# Fitting a minibinder to a bacterial amidase

How does one small protein grip a surface that mixes greasy side chains, exposed backbone and charges of both signs? That is the problem at this site on an N-acetylmuramoyl-L-alanine amidase from Bacteroidota, a type of enzyme that cuts bacterial cell wall peptidoglycan.

Target sequence: MTTLTKKPQKARAIKYIAIHVTATQQNTTLAALWQGWKARGFTRAGYHYLVWPDGRVEQLIDEGLISNGVANYNTPTVNVAYVGGIITGKPGDYHDTRTPQQKASLLQIVRELKGRYPGAIIQGHRDFPGVAKTCPNFNAKAEYANV

Starting binder, 84 residues: MTVRWSIVVKPEGADPKEAAAELREIAKGAGVEVSLDAEGYIFITFDEDKLSEEVAEKLLSKFREFKVSESAIENLLEVIERLR

The two are predicted to dock like this:
Amino acid sequence: MTTLTKKPQKARAIKYIAIHVTATQQNTTLAALWQGWKARGFTRAGYHYLVWPDGRVEQLIDEGLISNGVANYNTPTVNVAYVGGIITGKPGDYHDTRTPQQKASLLQIVRELKGRYPGAIIQGHRDFPGVAKTCPNFNAKAEYANV
Amino acid sequence: MTVRWSIVVKPEGADPKEAAAELREIAKGAGVEVSLDAEGYIFITFDEDKLSEEVAEKLLSKFREFKVSESAIENLLEVIERLR
């Protein structure tokens, strides 16, 4: 069985596996995502893993390093995102746009990470305290409750 | 299946077009893809399981020469440590 994640040489004390959506149309690019992170003053990516609409998984940051996914919770968190969430490009039009391939890849990633960090809570960005977002546009805590 | 990496760099110590060309020479035949965007960012994409230690060390040397971000260097160092 091939893996979608790589065990870091030096693991951080991980308490959360956070699920995100990029809040973009599916045809976005990594370059466009990077411009968004740069515009927010980030010098590193917002996610460790990115899942494209065809299910392809791309690693942006080693699990042993911090990504800028959840304000005030970045240190204890591994961040996983799927590309999508917007269909029409209009503001406020947010949906669970996960393709079947994205659902499969996300599940495998979450299983691998939970195995690596068995005490970690799997939840959506919206499930963190003080977050007023719909990200990831589905109930990740419920969906992954038995992982 | 393999982890497909993308490391994003912006050369602060070199012209981006020249830096991309140098990185493409290292990438040639090594399974490493290099692209340059309009803002001067370079995207280096590879399958970690197919990356040789030799190529990774050459990339690291250029990252240092081009004075890229500490985050990019830290990520490549983690990759290299797994290859050793």
């Amino acid at each position: 069985m091939t893996t979608l994640t790589k065990k870091p040489q030096k693991a951080r004390a991980i308490k959360y596996i956070a699920i995100h959506v990029t809040a973009t149309q599916q045809n976005t690019t990594l370059a466009a995502l990077w411009q968004g992170w740069k515009a927010r003053g980030f010098t590193r990516a917002g996610y460790h893993y990115l899942v494209w609409p065809d299910g392809r998984v791309e690693q942006l940051i080693d699990e042993g390093l911090i990504s800028n996914g959840v304000a005030n919770y970045n240190t204890p968190t591994v961040n996983v995102a799927y590309v999508g969430g917007i269909i029409t490009g209009k503001p406020g039009d947010y949906h669970d746009t996960r393709t079947p391939q994205q659902k499969a890849s996300l599940l495998q990633i979450v299983r691998e990470l939970k195995g690596r960090y068995p005490g970690a809570i799997i939840q959506g960005h919206r499930d963190f305290p003080g977050v007023a977002k719909t990200c990831p546009n589905f109930n990740a805590k419920a969906e992954y409750a038995n992982v | 299946m393999t982890v497909r990496w993308s490391i994003v760099v912006k050369p602060e110590g070199a012209d981006p077009k020249e830096a991309a060309a140098e990185l493409r020479e290292i990438a040639k035949g090594a399974g490493v893809e290099v692209s340059l965007d309009a803002e001067g960012y370079i995207f280096i994409t590879f399958d970690e399981d197919k990356l040789s230690e030799e190529v990774a060390e050459k990339l690291l040397s250029k990252f240092r020469e081009f004075k890229v971000s500490e985050s990019a260097i830290e990520n490549l160092l983690e990759v290299i440590e797994r290859l050793r």

The binder's first strand pairs with the target's backbone at Q59. Its third strand rests against a target helix bearing L30, A31 and W34, and its third helix lies along the target loop containing D62 and L65.

Every structure here is computed, and every binding outcome is judged from those models rather than measured. Each design is compared with the parent sequence, meaning the best one so far. Substitutions are always in the binder.

## F43H

Problem: Briefly, what does F43H do to binding?

Solution: It improves predicted binding. In the third strand, F43 lies against target L30, A31 and W34. Histidine keeps the first two contacts and gives up W34, while the binder's N-terminal contacts rearrange. A smaller, more polar ring may suit this partly exposed spot, though the contacts do not settle the reason. F43H joins the parent sequence.

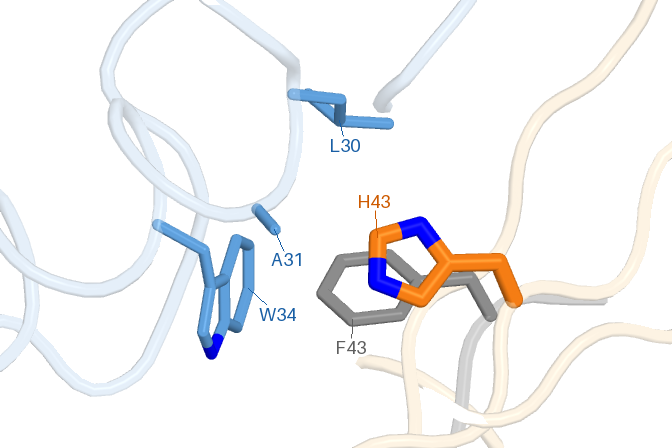
F43H beside target L30, A31 and W34, with the old side chain in gray, the new one in orange and target residues in blue. The close-ups each come from a single predicted structure, whose polar contacts are dashed; the text follows the consensus of the predictions, so the two can differ.

## N75E

Problem: Suppose we introduce N75E. What happens to binding?

Solution: Predicted binding drops sharply. From the third helix, N75 touches target I61 and hydrogen bonds to the backbone of target D62. The variant yields no reliable bound structure. Glutamate cannot donate a hydrogen bond as asparagine can, and it brings negative charge toward an aspartate; either could be responsible. N75 stays.

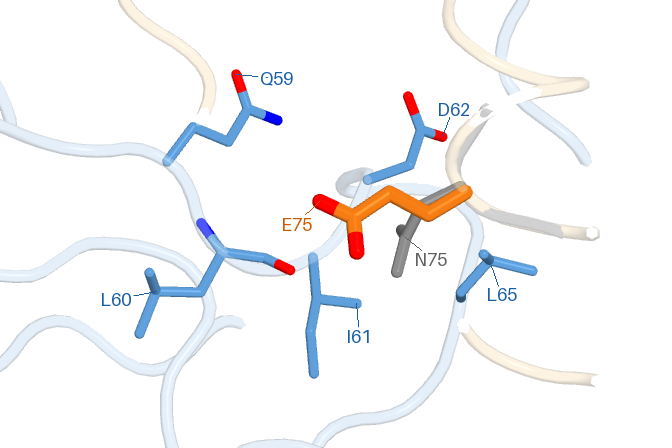
N75E laid onto the parent's pose, near target L60, I61 and D62.

## N75S

Problem: With N75S, is binding to the target tightened or loosened?

Solution: Greatly loosened, by the look of the prediction. Again no convincing complex forms. Serine is neutral, so charge alone cannot explain both results at this position. More likely, asparagine offers the right combination of reach and hydrogen bonding for the backbone of target D62. The parent sequence is unchanged.

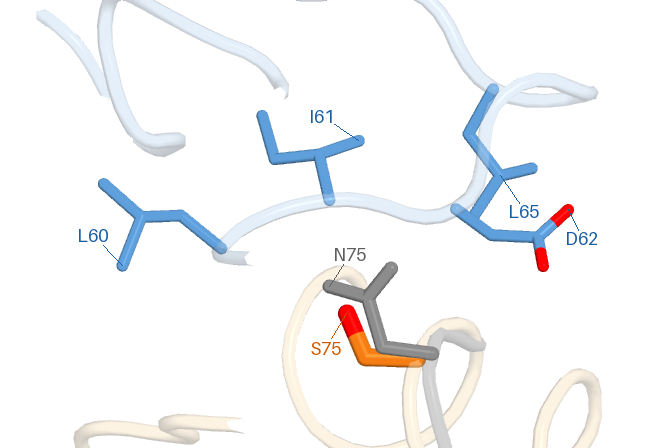
N75S superimposed on the parent's pose, near target I61 and D62.

## S6K

Problem: Would you expect S6K to destabilise the binder–target complex?

Solution: Yes, the modelled complex is severely destabilised. S6 sits in the first strand, where its backbone pairs with target Q59 and its hydroxyl hydrogen bonds to target E58. Lysine might seem a natural partner for that glutamate, yet the variant has no dependable placement on the target. Its long side chain may not fit so close to the paired strands. It is dropped.

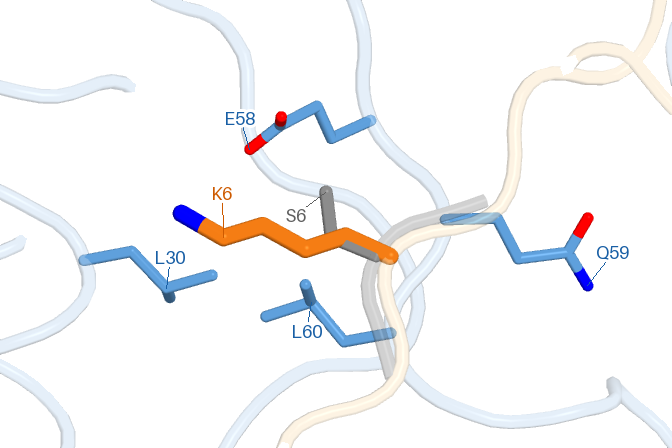
S6K laid onto the parent's pose, among target L30, E58, Q59 and L60.

## Y41F and R82E

Problem: In short, how do Y41F and R82E together affect binding?

Solution: They badly impair predicted binding. In the third strand, Y41 rests on target W34, whereas F41 touches target K38 instead. In the third helix, R82 forms a salt bridge with target D62. E82 finds one with target K10 but puts like charges together at D62.

That charge reversal is a plausible cause, although the two substitutions cannot be separated. New hydrogen bonds from binder S71 and N75 to the target backbone do not rescue the design, and neither substitution is kept.

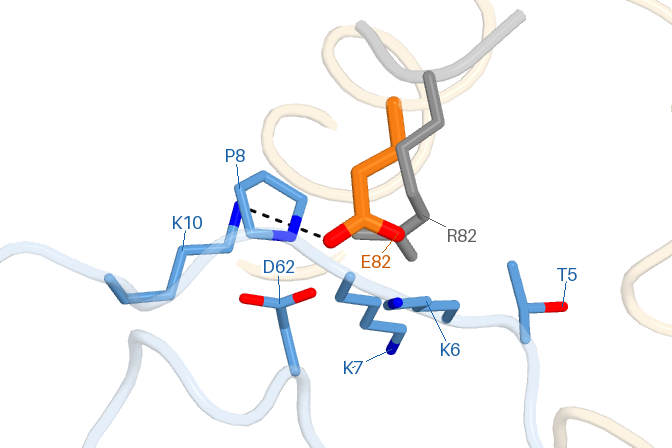
R82E with target K6, K7, K10 and D62.

## E39Q

Problem: If E39Q goes in, what happens to binding?

Solution: Predicted binding stays about where it is. This loop residue touches target Q35 as either glutamate or glutamine, so its charge appears dispensable. Elsewhere, binder M1 loses contacts while V3 and E48 gain some, with no net benefit. The parent sequence keeps E39.

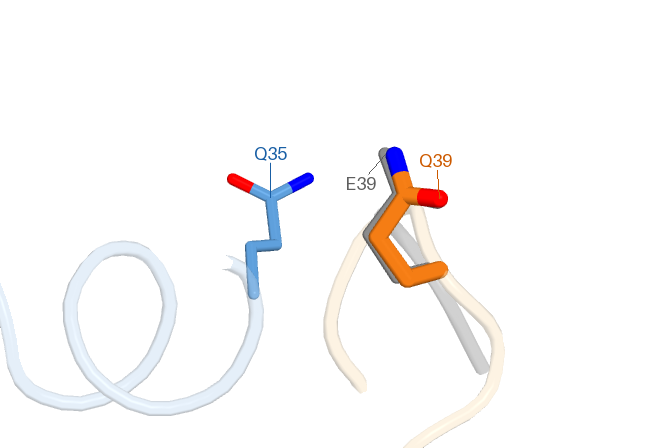
E39Q next to target Q35.

## M1Q and E78F

Problem: Do M1Q and E78F tighten or loosen the binder's hold?

Solution: They loosen it greatly in the model, and the binder adopts a different pose. M1 makes backbone hydrogen bonds with target T2 and T3 and lies against target V57 and I109, among others; Q1 has no lasting contact. In the third helix, E78 forms a salt bridge with target K10, while F78 ends up against target R44 and I66. Either substitution could drive the shift, and both are discarded.

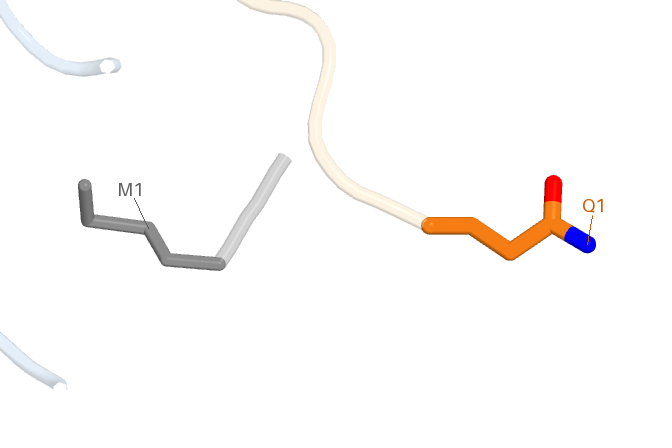
M1Q with the old binder laid onto the new pose, where no target residue is close enough to draw.

## T2S and N75E

Problem: Should T2S with N75E destabilise the complex?

Solution: Yes, the prediction is for a far less stable complex, with no trustworthy binding mode. Binder T2, in the N-terminal loop, only grazes target T2 and V57. N75E has a similarly large effect alone, so losing the asparagine's hold on the backbone of target D62 could account for everything. We learn only that T2S does not compensate. Neither carries forward.

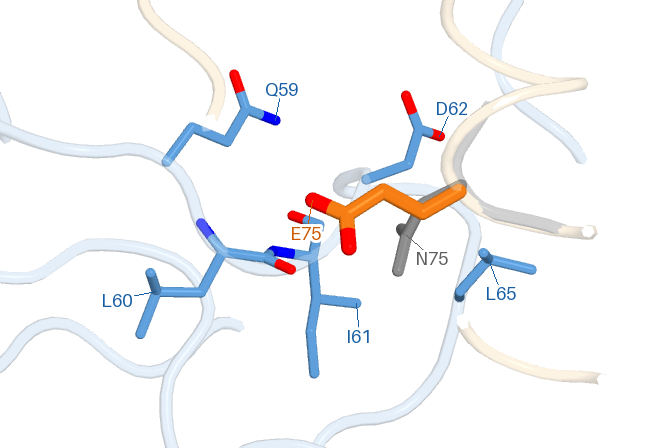
N75E from this pair, placed on the parent's pose near target I61 and D62.

## E78W

Problem: What does E78W mean for binding?

Solution: It strongly impairs predicted binding. E78 pairs with target K10 but also sits near the like charge of target D62. Tryptophan removes both interactions and spreads across target P8, Q9, D62, G64 and L65. More contact is not necessarily a better fit: the rigid ring may sit awkwardly between these loops, and the lost salt bridge may contribute. E78 remains in the parent sequence.

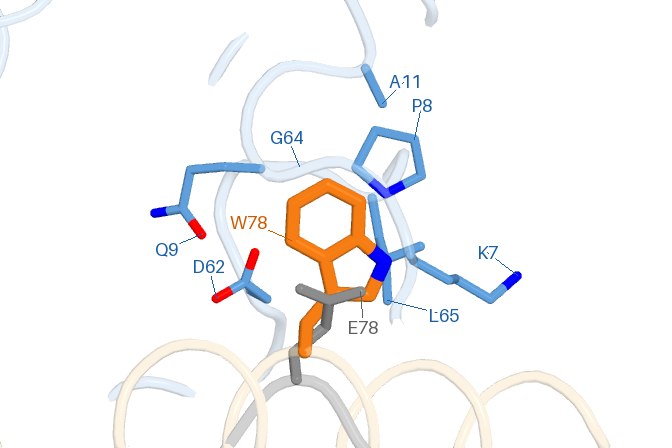
E78W among target P8, Q9, D62, G64 and L65.

## M1K

Problem: Say we make M1K. What becomes of binding?

Solution: Predicted binding falls steeply, and no credible pose emerges. Methionine's nonpolar side chain suits target V57 and I109, where a charged lysine is presumably less welcome. That explanation is tentative, since several M1 contacts vanish in the E39Q design at little cost. M1 is retained.

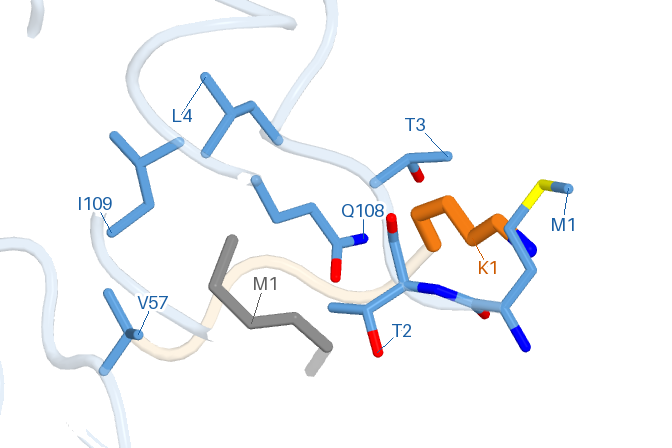
M1K laid onto the parent's pose, near target T2, T3, V57 and I109.

## S6T

Problem: With S6T, is binding tighter or looser?

Solution: Tighter, according to the model. Threonine preserves the hydrogen bond to target E58 and the backbone pairing with target Q59, and adds a contact with target L30. Its extra methyl group probably fills a small nonpolar gap, and branched side chains like this generally favor strands. Although binder N75 loses its contact with target I61, S6T enters the parent sequence.

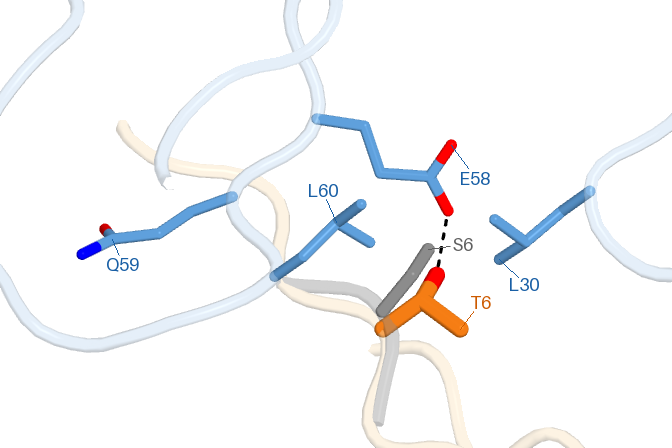
S6T with target L30, E58, Q59 and L60.

## W5K and E78A

Problem: Would you expect W5K and E78A to destabilise the complex?

Solution: No, the complex is predicted to be stabilised. In the first strand, W5 covers target Q59 through D62, whereas K5 only brushes that stretch. A78 still touches target D62, shedding both the repulsion there and the salt bridge to target K10. Binder N75 and R82 gain hydrogen bonds to the backbones of target L60 and K7, respectively.

Less bulk and less negative charge near target D62 may let the helix settle better, but neither substitution can be credited alone. Both join the parent sequence.

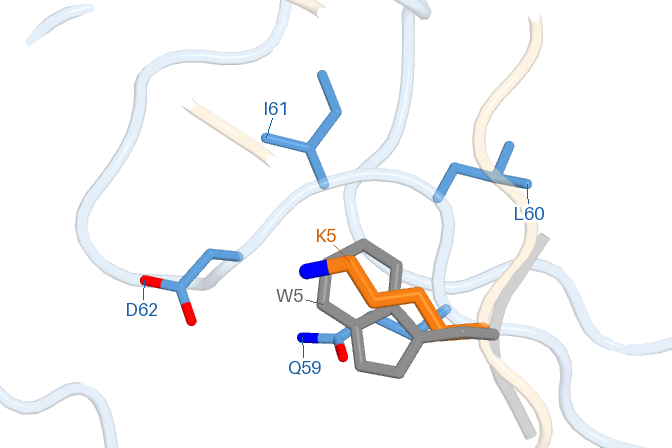
W5K alongside target Q59, L60, I61 and D62.

## T6Y

Problem: Briefly, how does T6Y affect binding?

Solution: It impairs predicted binding by a wide margin. Tyrosine keeps the backbone pairing with target Q59 and touches target L30 and L60, but loses the hydrogen bond to target E58. Binder V8 and D37 also lose contacts with the target helix. Together with S6K, this suggests a tight space suited to a short side chain with a hydroxyl. T6 stays.

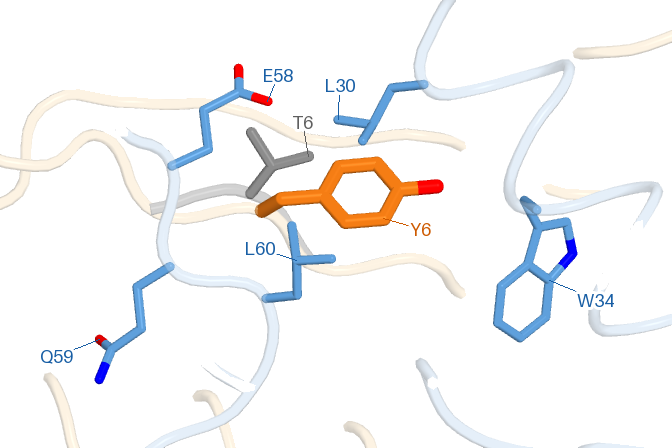
T6Y with target L30, W34, E58 and L60.

## E74K

Problem: Suppose E74K is introduced. What happens to binding?

Solution: Predicted binding holds roughly steady. This third-helix residue leans on target L65 with either charge, probably through the nonpolar stem that glutamate and lysine share. A new hydrogen bond from binder K5 to target Q59 brings no clear gain. The parent sequence keeps E74.

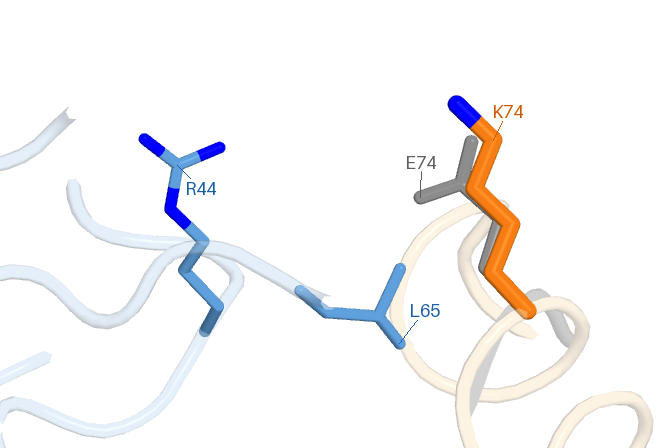
E74K near target R44 and L65.

## E39Q in the current parent sequence

Problem: With T6, K5 and A78 now present, does E39Q tighten or loosen binding?

Solution: Seemingly neither, in the prediction. The contact with target Q35 persists and nothing else shifts. As before, this loop position appears indifferent to acid or amide, and E39 is left in place.

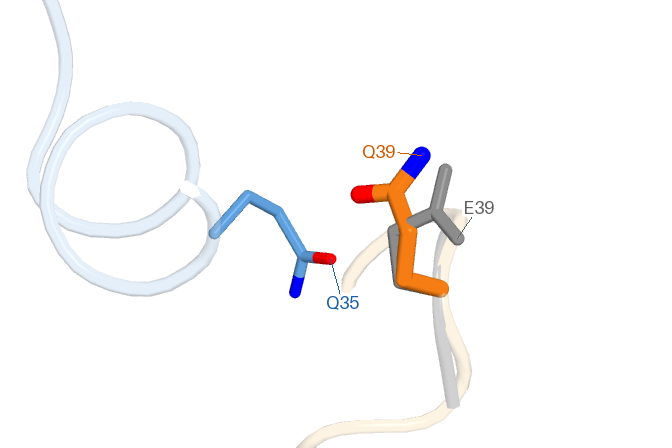
E39Q beside target Q35.

## A78M

Problem: Is A78M likely to destabilise the complex?

Solution: No, computed stability stays about the same. Methionine extends alanine's contact with target D62 to target G64 and L65. Binder K5 gains a salt bridge to target D62, while R82 loses contact with target Q9. A flexible chain may fit where tryptophan's ring does not, though the parent sequences differ. With no clear advantage, A78M is not adopted.

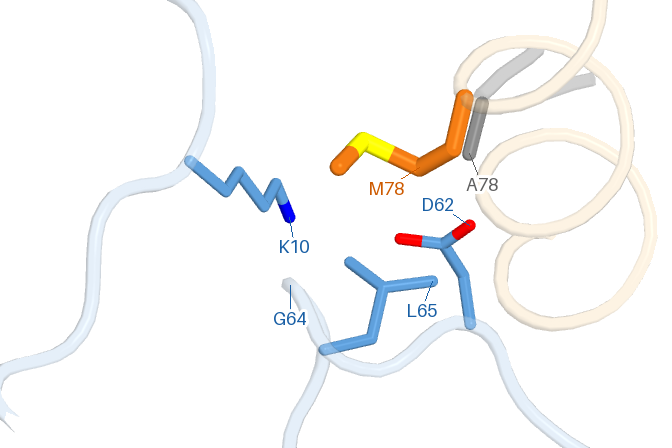
A78M with target K10, D62, G64 and L65.

## What this target wants

The best design carries W5K, S6T, F43H and E78A. It is predicted to bind far better than the starting binder, with a confidently modelled interface.

Its sequence: MTVRKTIVVKPEGADPKEAAAELREIAKGAGVEVSLDAEGYIHITFDEDKLSEEVAEKLLSKFREFKVSESAIENLLAVIERLR

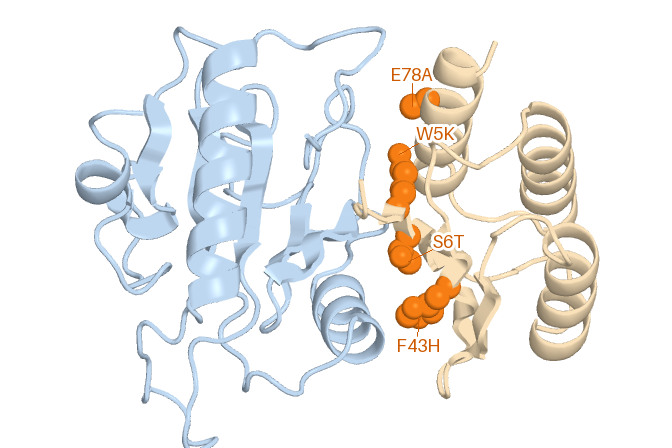
The whole final complex, with the target in pale blue, the binder in pale orange and side chains that differ from the start as orange spheres.

The predictions favor a binder whose first strand pairs with target Q59 through positions 4 and 6. Position 6 does best with threonine, which reaches both target E58 and L30; lysine and tyrosine should be avoided. Binder V8, Y41 and H43 cover the nonpolar face of the target helix, with histidine preferred to phenylalanine at 43.

Along the third helix, the models favor asparagine at 75, bonded to the backbone of target L60 and D62, over glutamate or serine. Arginine at 82 complements target D62, though its only replacement comes paired with another substitution. Lysine at 5 and alanine at 78 are favored as a pair, and position 78 tolerates methionine but fares poorly in both designs with an aromatic ring. Methionine is the safer choice at position 1 despite its shifting contacts, while positions 39 and 74 seem to care little about charge.

Overall, the predictions favor compact side chains that preserve the hydrogen bonds around target E58 through D62, and disfavor added bulk at positions 6 and 78 in the form of rings, or extra negative charge beside target D62.